# A nanobody against a Bacillaceae general stress protein

The target, general stress protein from Bacillaceae: MKQIHSIEEFNSILEEKSPAFLLKHSTTCPVSQAAYEEYESFTSSNSSVPAYFLTVQDARPVSNHVAEEYHIKHESPQAILFLNKDVVWHASHWKITEDSLAKAVSENS

The starting nanobody, numbered sequentially rather than by an antibody scheme: QLQLVESGGGLVQAGGSMRLSCAASRNIDLIYVGWHRQAPGKQRELVAKILRGRISYADSVKGRFTISRDNTKNTVYLQMNSLKVEDTAVYYCAAAAESDTEGYWGQGTQVTVSS

The predicted pose of the binder on its target:
């Protein structure tokens, strides 16, 4: 999975990739670290959907942009599935698991 | 508020064993407990976790380390066997309840493995 740092990178992903995952991660938060591990484990064994992440400490403008443009309450950690430039699924905190990520792909692809 | 206190670190020879303990100030409802470590100049990394009863290990410690939990003592353990110099780090306990959106870190305990 690849880290993004800018709105321009985010927009390029949505233009070029469908479906695609984004994780909003906080590096100072054990709950977010647990979600990051679930996300990394899932995406490393399931390469059919390109996976990206940002850290809110590094890329707050991107995090805010996603919340504003797609009308999703900002949370951290938060996993989001995009399909055809729309949000088709999102989950936060303890709802981010290998199982929920797998289900999101199967139900929206 | 949850407080986590690590103990059991110190100096050990390569090939040796050590057990870390993490005492939690609350008894129950922790859905996540874990051990992380940070070596000098490196990022903190997962070592072992229990998430909703599911145990997971980093590949670098599988077969050598065992995480366990004693709810009657509010304590999480990390048994470290066959220690290597590469295991030298500050080890941190982490925990969170389902109602937590961030969770808690302990203060860390130094483990030093000498050759």

All structures and binding outcomes here are computed predictions, not measurements.

## The CDR loops at target Pro30, His93 and Trp94

The variant with Thr101Pro is predicted to bind more weakly than the starting design, which remains the reference, the best design so far. In CDR3, binder Thr101 rests against target His93. With proline, no reliable pose emerges, so there are no new contacts to interpret. Proline restricts the backbone and removes an amide hydrogen, which may suit the loop poorly in this particular sequence.

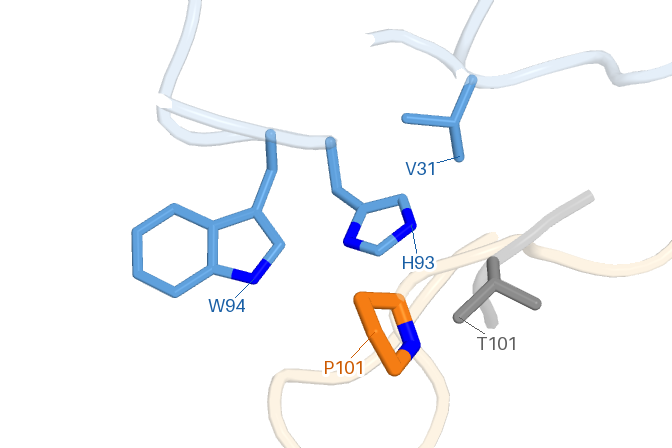
Thr101Pro with target Val31, His93 and Trp94, showing the old side chain in gray, the new one in orange and target residues in blue. Throughout, dashed lines are the polar contacts of just the one model drawn; the text counts only contacts that most of the models share.

Introduced into this binder, Tyr104Ile is a predicted improvement for binding and becomes the reference. Both side chains at this CDR3 position only graze target Pro30, but neighbouring binder Trp105 gains packing against target Cys29. The benefit may be indirect, with the smaller isoleucine letting the tryptophan settle differently.

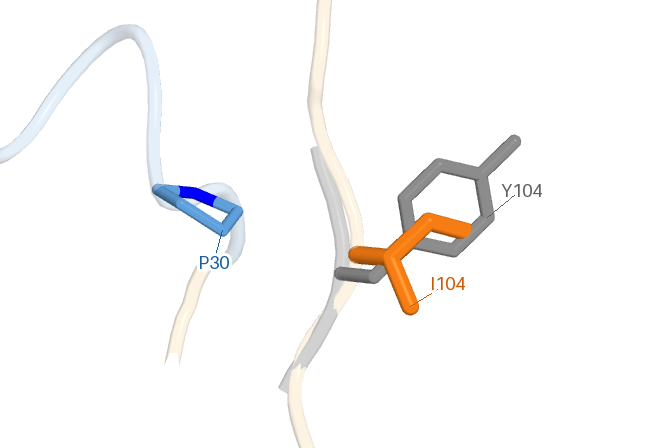
Tyr104Ile with target Pro30.

Arg52Phe is a probable improvement in computed binding, and it is carried forward with Ile104. In CDR2, binder Arg52 hardly reaches target Trp94, whereas phenylalanine packs against it. Binder Lys49 and Leu51 also gain packing on target Glu38, while binder Glu102 leaves target Cys29. A hydrophobic side chain plausibly suits the broad indole ring better than a flexible, charged one does here.

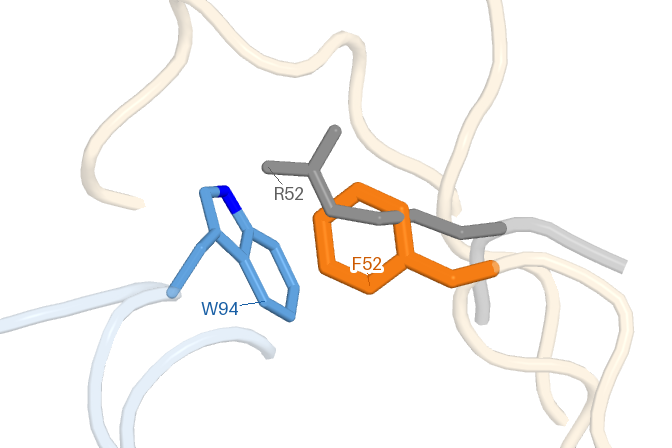
Arg52Phe with target Trp94.

On this new reference, Thr101Pro makes for a far worse predicted binder and is discarded. Binder Pro101 keeps the contact with target His93 and adds target Trp94. Binder Arg44, Glu98 and Glu102 also gain contacts, with target Gln33, Trp94 and Cys29 respectively. However, binder Tyr32 comes off target Trp94, and binder Lys49 loses its salt bridge to target Glu37 and its packing on Glu38. In this background, the losses appear to outweigh the gains.

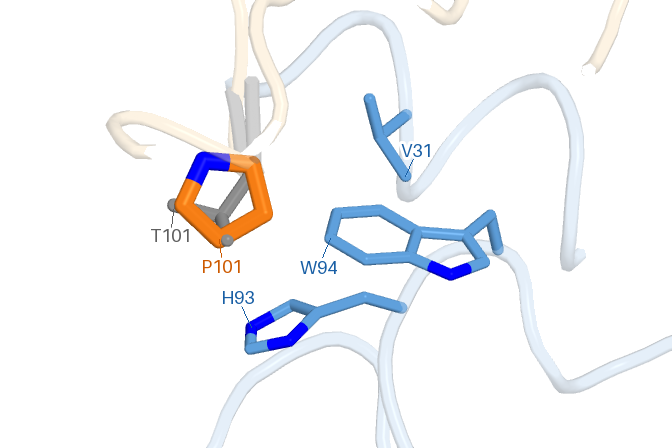
Thr101Pro in the updated nanobody, with target Val31, His93 and Trp94.

## The acidic patch and its surroundings

The variant with Lys49Glu/Arg54Thr/Thr101Val is predicted to bind far more weakly than the reference. In the reference, binder Lys49 forms salt bridges with target Glu37 and Glu38, binder Arg54 pairs with target Glu38, and binder Thr101 meets target His93. The variant has no dependable pose. Removing two positive charges from CDR2 and adding a negative one opposite glutamates is a likely cause, although no single edit can be blamed.

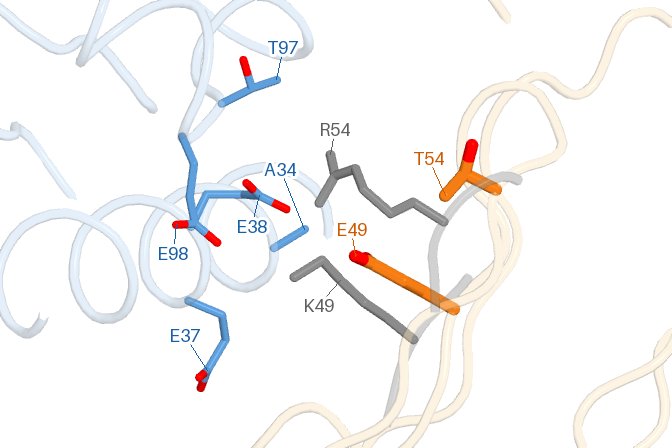
The Lys49Glu and Arg54Thr edits with target Ala34, Glu37, Glu38, Thr97 and Glu98.

Introduced alone, Lys49His is a setback for modelled binding. Histidine lies against target Glu37 but makes neither of the lysine's salt bridges. Binder His36 loses its hydrogen bond to target Gln33, and binder Trp105 leaves target Cys29 and Gln33, though binder Ala97 and Glu102 gain contacts. Shorter and mostly uncharged at neutral pH, histidine is probably a poor partner for the two carboxylates.

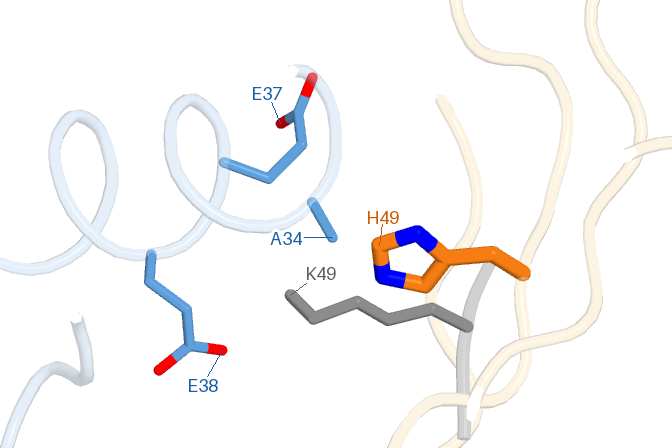
Lys49His with target Ala34, Glu37 and Glu38.

Ile31Val is a probable impairment in computed binding, so the reference stands. Both side chains at this CDR1 position pack against target Trp94, and the only other difference is that binder Glu102 regains target Cys29. Valine offers less hydrophobic surface, which may matter in this background, but the contacts do not explain the decline.

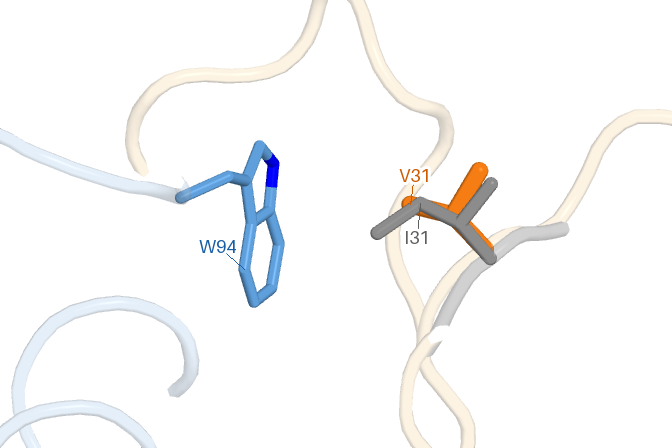
Ile31Val with target Trp94.

Against the target, Tyr57Phe makes for essentially unchanged predicted binding and is not kept. Either ring at this CDR2 position only brushes target Glu37. The tyrosine hydroxyl seems to contribute little so near the edge of the interface.

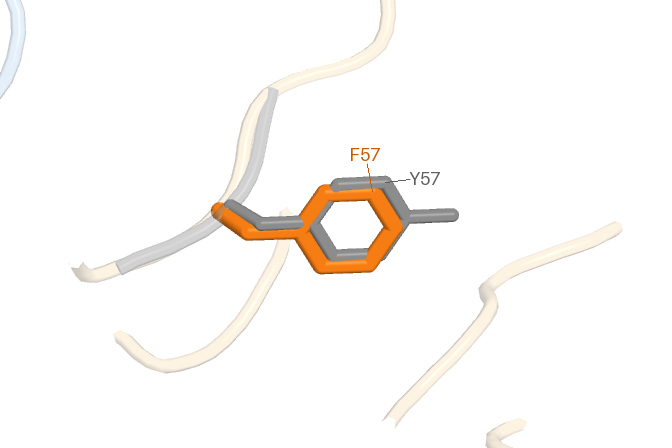
Tyr57Phe, with no target residue close enough to be drawn.

The variant with Arg54Lys is predicted to be comparable to the reference, which retains arginine. The salt bridge from binder Arg54 to target Glu38 gives way to one from lysine to target Glu98. With two glutamates within reach, positive charge may count for more than the choice of partner.

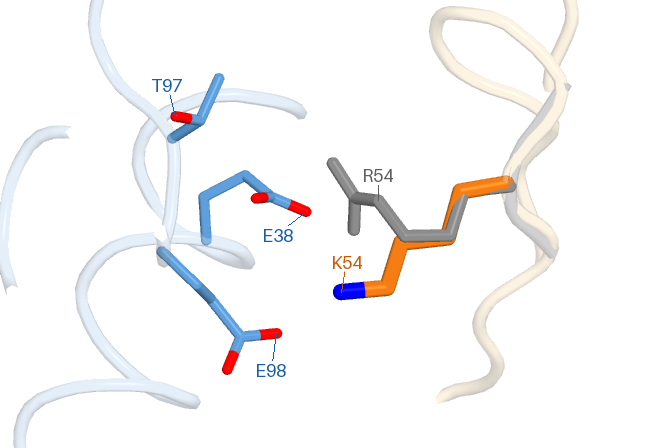
Arg54Lys with target Glu38, Thr97 and Glu98.

## CDR3 along target Cys29 to Val31 and Trp94

Introduced into the reference, Gly103Phe is a large setback for predicted binding. Binder Gly103 lies at the margin of target Pro30 and Val31. Phenylalanine packs against that proline, but the pose shifts. Binder His36 loses its hydrogen bond and packing with target Gln33, and binder Lys49 loses its packing on target Glu38, while binder Tyr32 gains a hydrogen bond to target Glu37. The ring probably finds room only by displacing the nanobody.

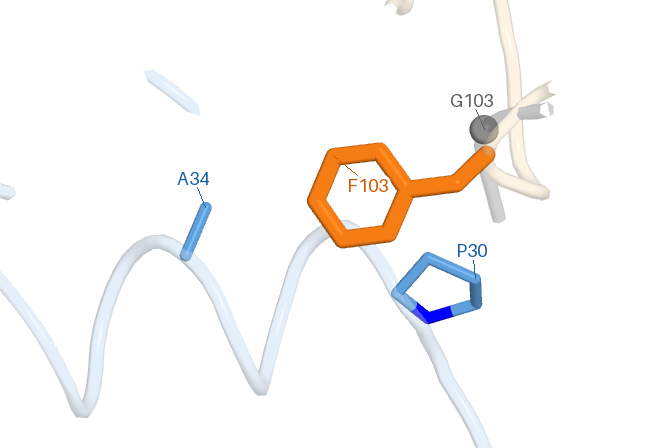
Gly103Phe with target Pro30 and Ala34, the old binder laid onto the new pose.

Glu102Leu is probably a wash in computed binding and is not adopted. Binder residue 102 keeps its backbone-to-backbone hydrogen bond with target Val31, and leucine adds packing against target Cys29. That packing brings no evident benefit, suggesting that the main chain does the useful work here.

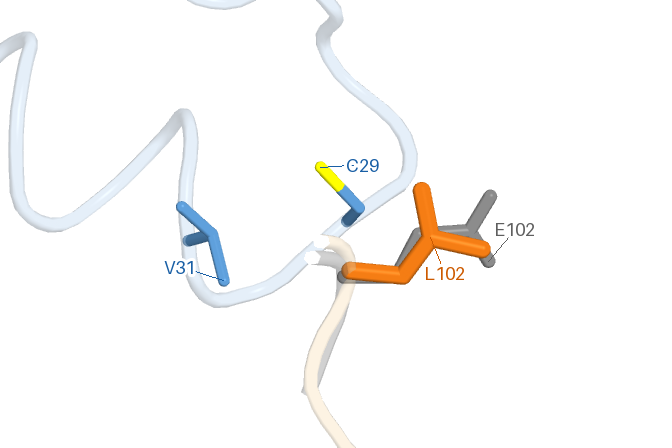
Glu102Leu with target Cys29 and Val31.

Ala97Phe makes for a binder of about the same predicted strength, and alanine stays. Binder Ala97 has only glancing contact with target Trp94, and so does the much larger phenylalanine. Added hydrophobic surface presumably earns nothing unless it is buried against the target.

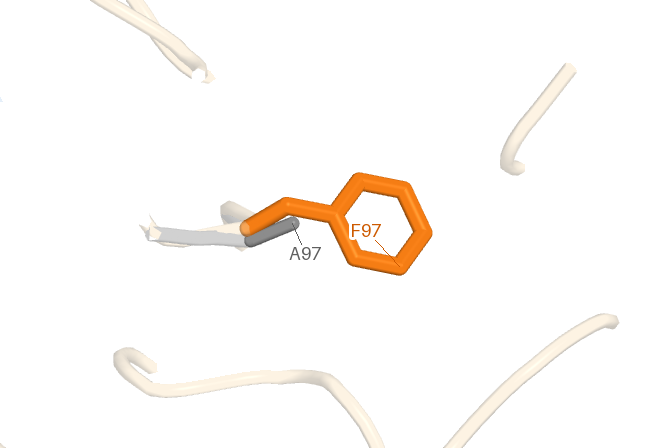
Ala97Phe, with no target residue near enough to be drawn.

The variant with Ala96Met/Glu98Asn/Asp100Ala is expected to bind far more weakly than the reference. All three original binder residues lie near target Trp94: Ala96 packs against it, Glu98 skims it, and Asp100 hydrogen-bonds to it through the backbone. The variant cannot be placed with confidence. Crowding by methionine or a change in loop shape could be responsible, but the effects cannot be separated.

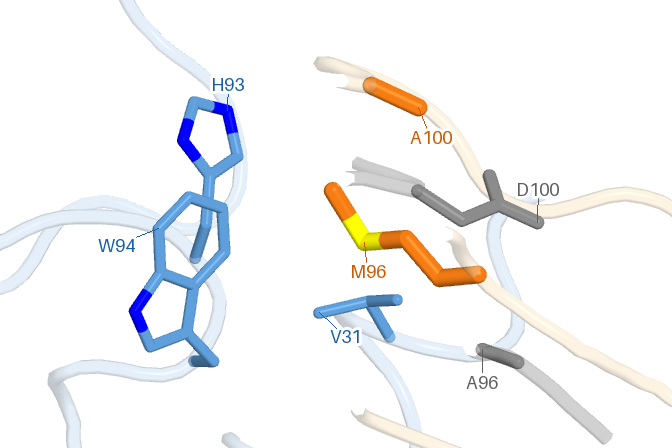
The Ala96Met and Asp100Ala edits with target Val31, His93 and Trp94.

## Across the target helix and the Trp94 loop

Introduced into CDR1, Tyr32Trp is a setback for modelled binding. Binder Tyr32 packs against target Ala34 and Trp94, and tryptophan keeps both while adding target Pro30. Binder Ala97 and Glu102 gain contacts too. Yet binder His36 abandons target Gln33 for a hydrogen bond to target Glu37, and binder Lys49 loses its packing on target Glu38. These losses echo Gly103Phe, suggesting that extra bulk near target Pro30 disturbs the fit along the helix.

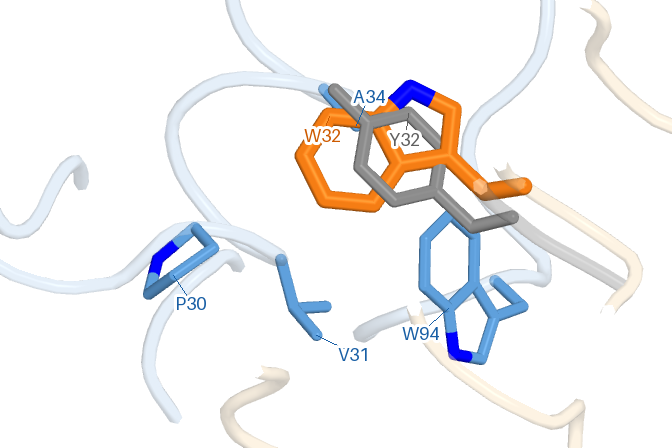
Tyr32Trp with target Pro30, Val31, Ala34 and Trp94.

Arg54Tyr is a probable impairment in computed binding. The salt bridge to target Glu38 disappears, and tyrosine finds no lasting contact of its own, although binder Glu102 regains target Cys29. Together with the tolerated lysine, this points to positive charge as the useful property at binder position 54.

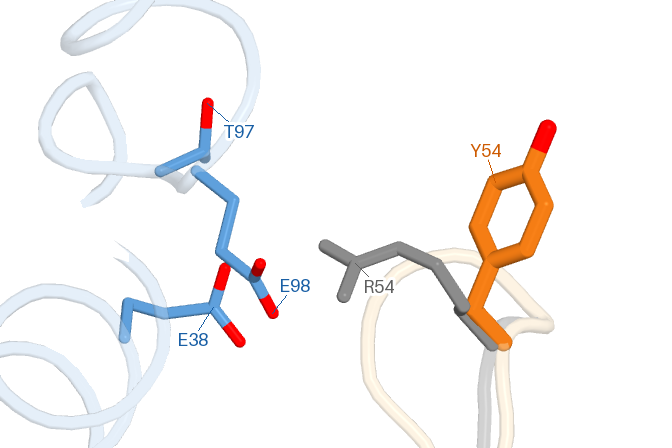
Arg54Tyr with target Glu38, Thr97 and Glu98.

Against the target, Asp100Gly makes for a worse predicted binder. The backbone of binder Asp100 hydrogen-bonds to target Trp94, whereas glycine only grazes target Val31 and Trp94. Glycine has the backbone groups needed for that bond, so the loss may reflect a looser CDR3 loop.

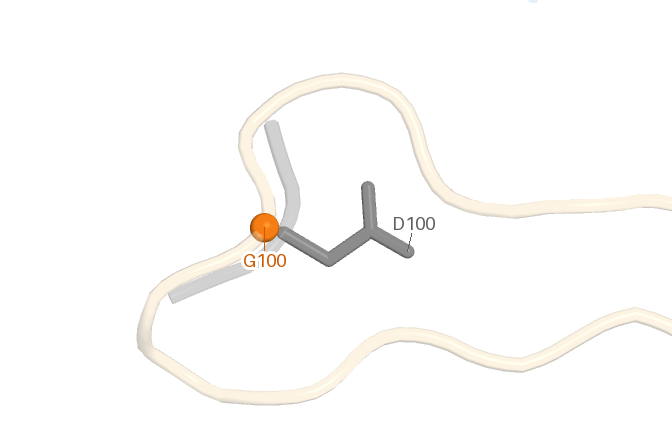
Asp100Gly, with no target residue close enough to be shown.

The variant with Glu102Ser is comparable to the reference in predicted binding and is not kept. Like glutamate and leucine, serine preserves the main-chain hydrogen bond with target Val31. Charged, hydrophobic and small polar side chains all fare alike, as expected of a contact made by the backbone.

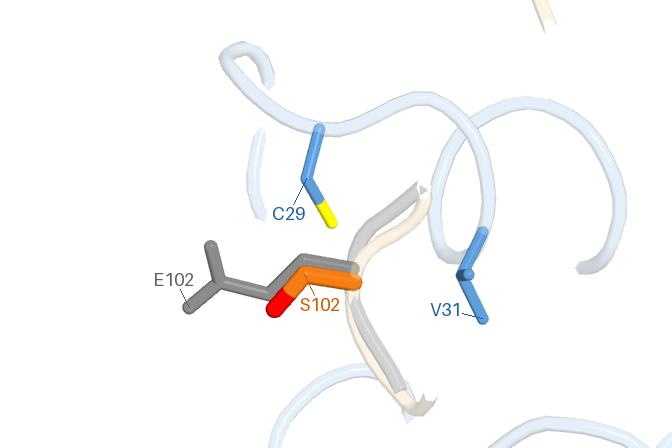
Glu102Ser with target Cys29 and Val31.

Introduced together, Ile31Val/Phe52Leu/Thr101Pro is a predicted improvement for binding and becomes the reference. Binder Val31 and Leu52 still pack against target Trp94, and binder Pro101 against target His93. Elsewhere, binder His36 gains target Pro30, binder Leu51 gains target Thr97, and binder Glu98 settles against target Trp94. That tryptophan loses its packing with binder Tyr32 and Ala96 and its hydrogen bond with the backbone of binder Asp100.

Ile31Val and Thr101Pro each lower predicted binding when made alone, so their effects appear to depend on context. Smaller side chains at binder positions 31 and 52 may let a stiffer CDR3 fit differently around the indole. Phe52Leu is never tested alone, and the credit belongs to the combination.

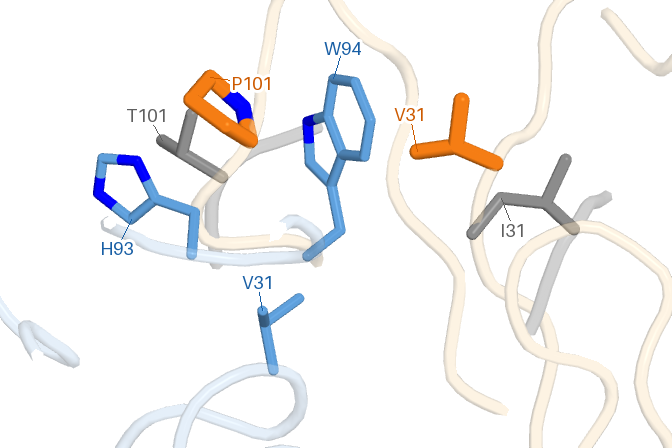
The Thr101Pro and Ile31Val edits with target Val31, His93 and Trp94.

## The whole interface

The best design carries Ile31Val/Arg52Leu/Thr101Pro/Tyr104Ile relative to the start. It is predicted to bind far better than the starting nanobody, and its interface is modelled with confidence.

Its sequence: QLQLVESGGGLVQAGGSMRLSCAASRNIDLVYVGWHRQAPGKQRELVAKILLGRISYADSVKGRFTISRDNTKNTVYLQMNSLKVEDTAVYYCAAAAESDPEGIWGQGTQVTVSS

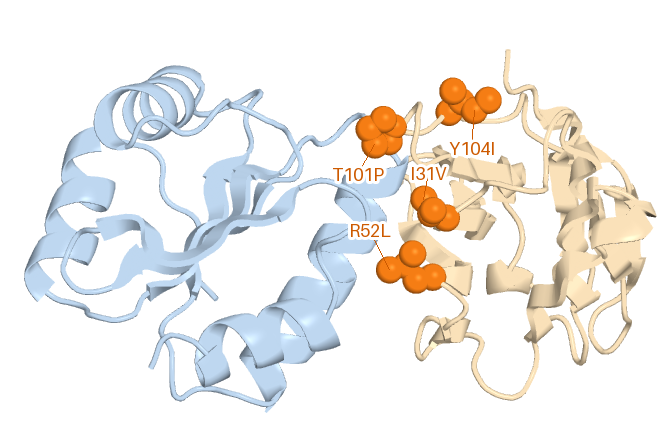
The final complex, with the target in pale blue, the binder in pale orange and side chains that differ from the start as orange spheres.

The predictions favor hydrophobic packing around target Trp94, supplied by binder Val31, Leu51 and Leu52, with binder Glu98 alongside and binder Pro101 against target His93. Positions 31, 52 and 101 are best judged as a set, since the valine and proline are favored only in the combined variant.

Opposite target Glu37, Glu38 and Glu98, they favor long, positively charged side chains: lysine at binder position 49, and arginine or lysine at 54. Around target Pro30, Gln33 and Ala34, they favor keeping binder Tyr32 and Gly103, with isoleucine at 104. Binder His36, Ala94 and Trp105 also pack in this region, and the last hydrogen-bonds to the backbone of target Thr28, though no variant tests these three directly.

Binder positions 57, 97 and 102 tolerate the substitutions tried, with no predicted gain. The edits to avoid are those that remove positive charge facing the acidic patch, add bulk at binder position 32 or 103, or put glycine in place of binder Asp100.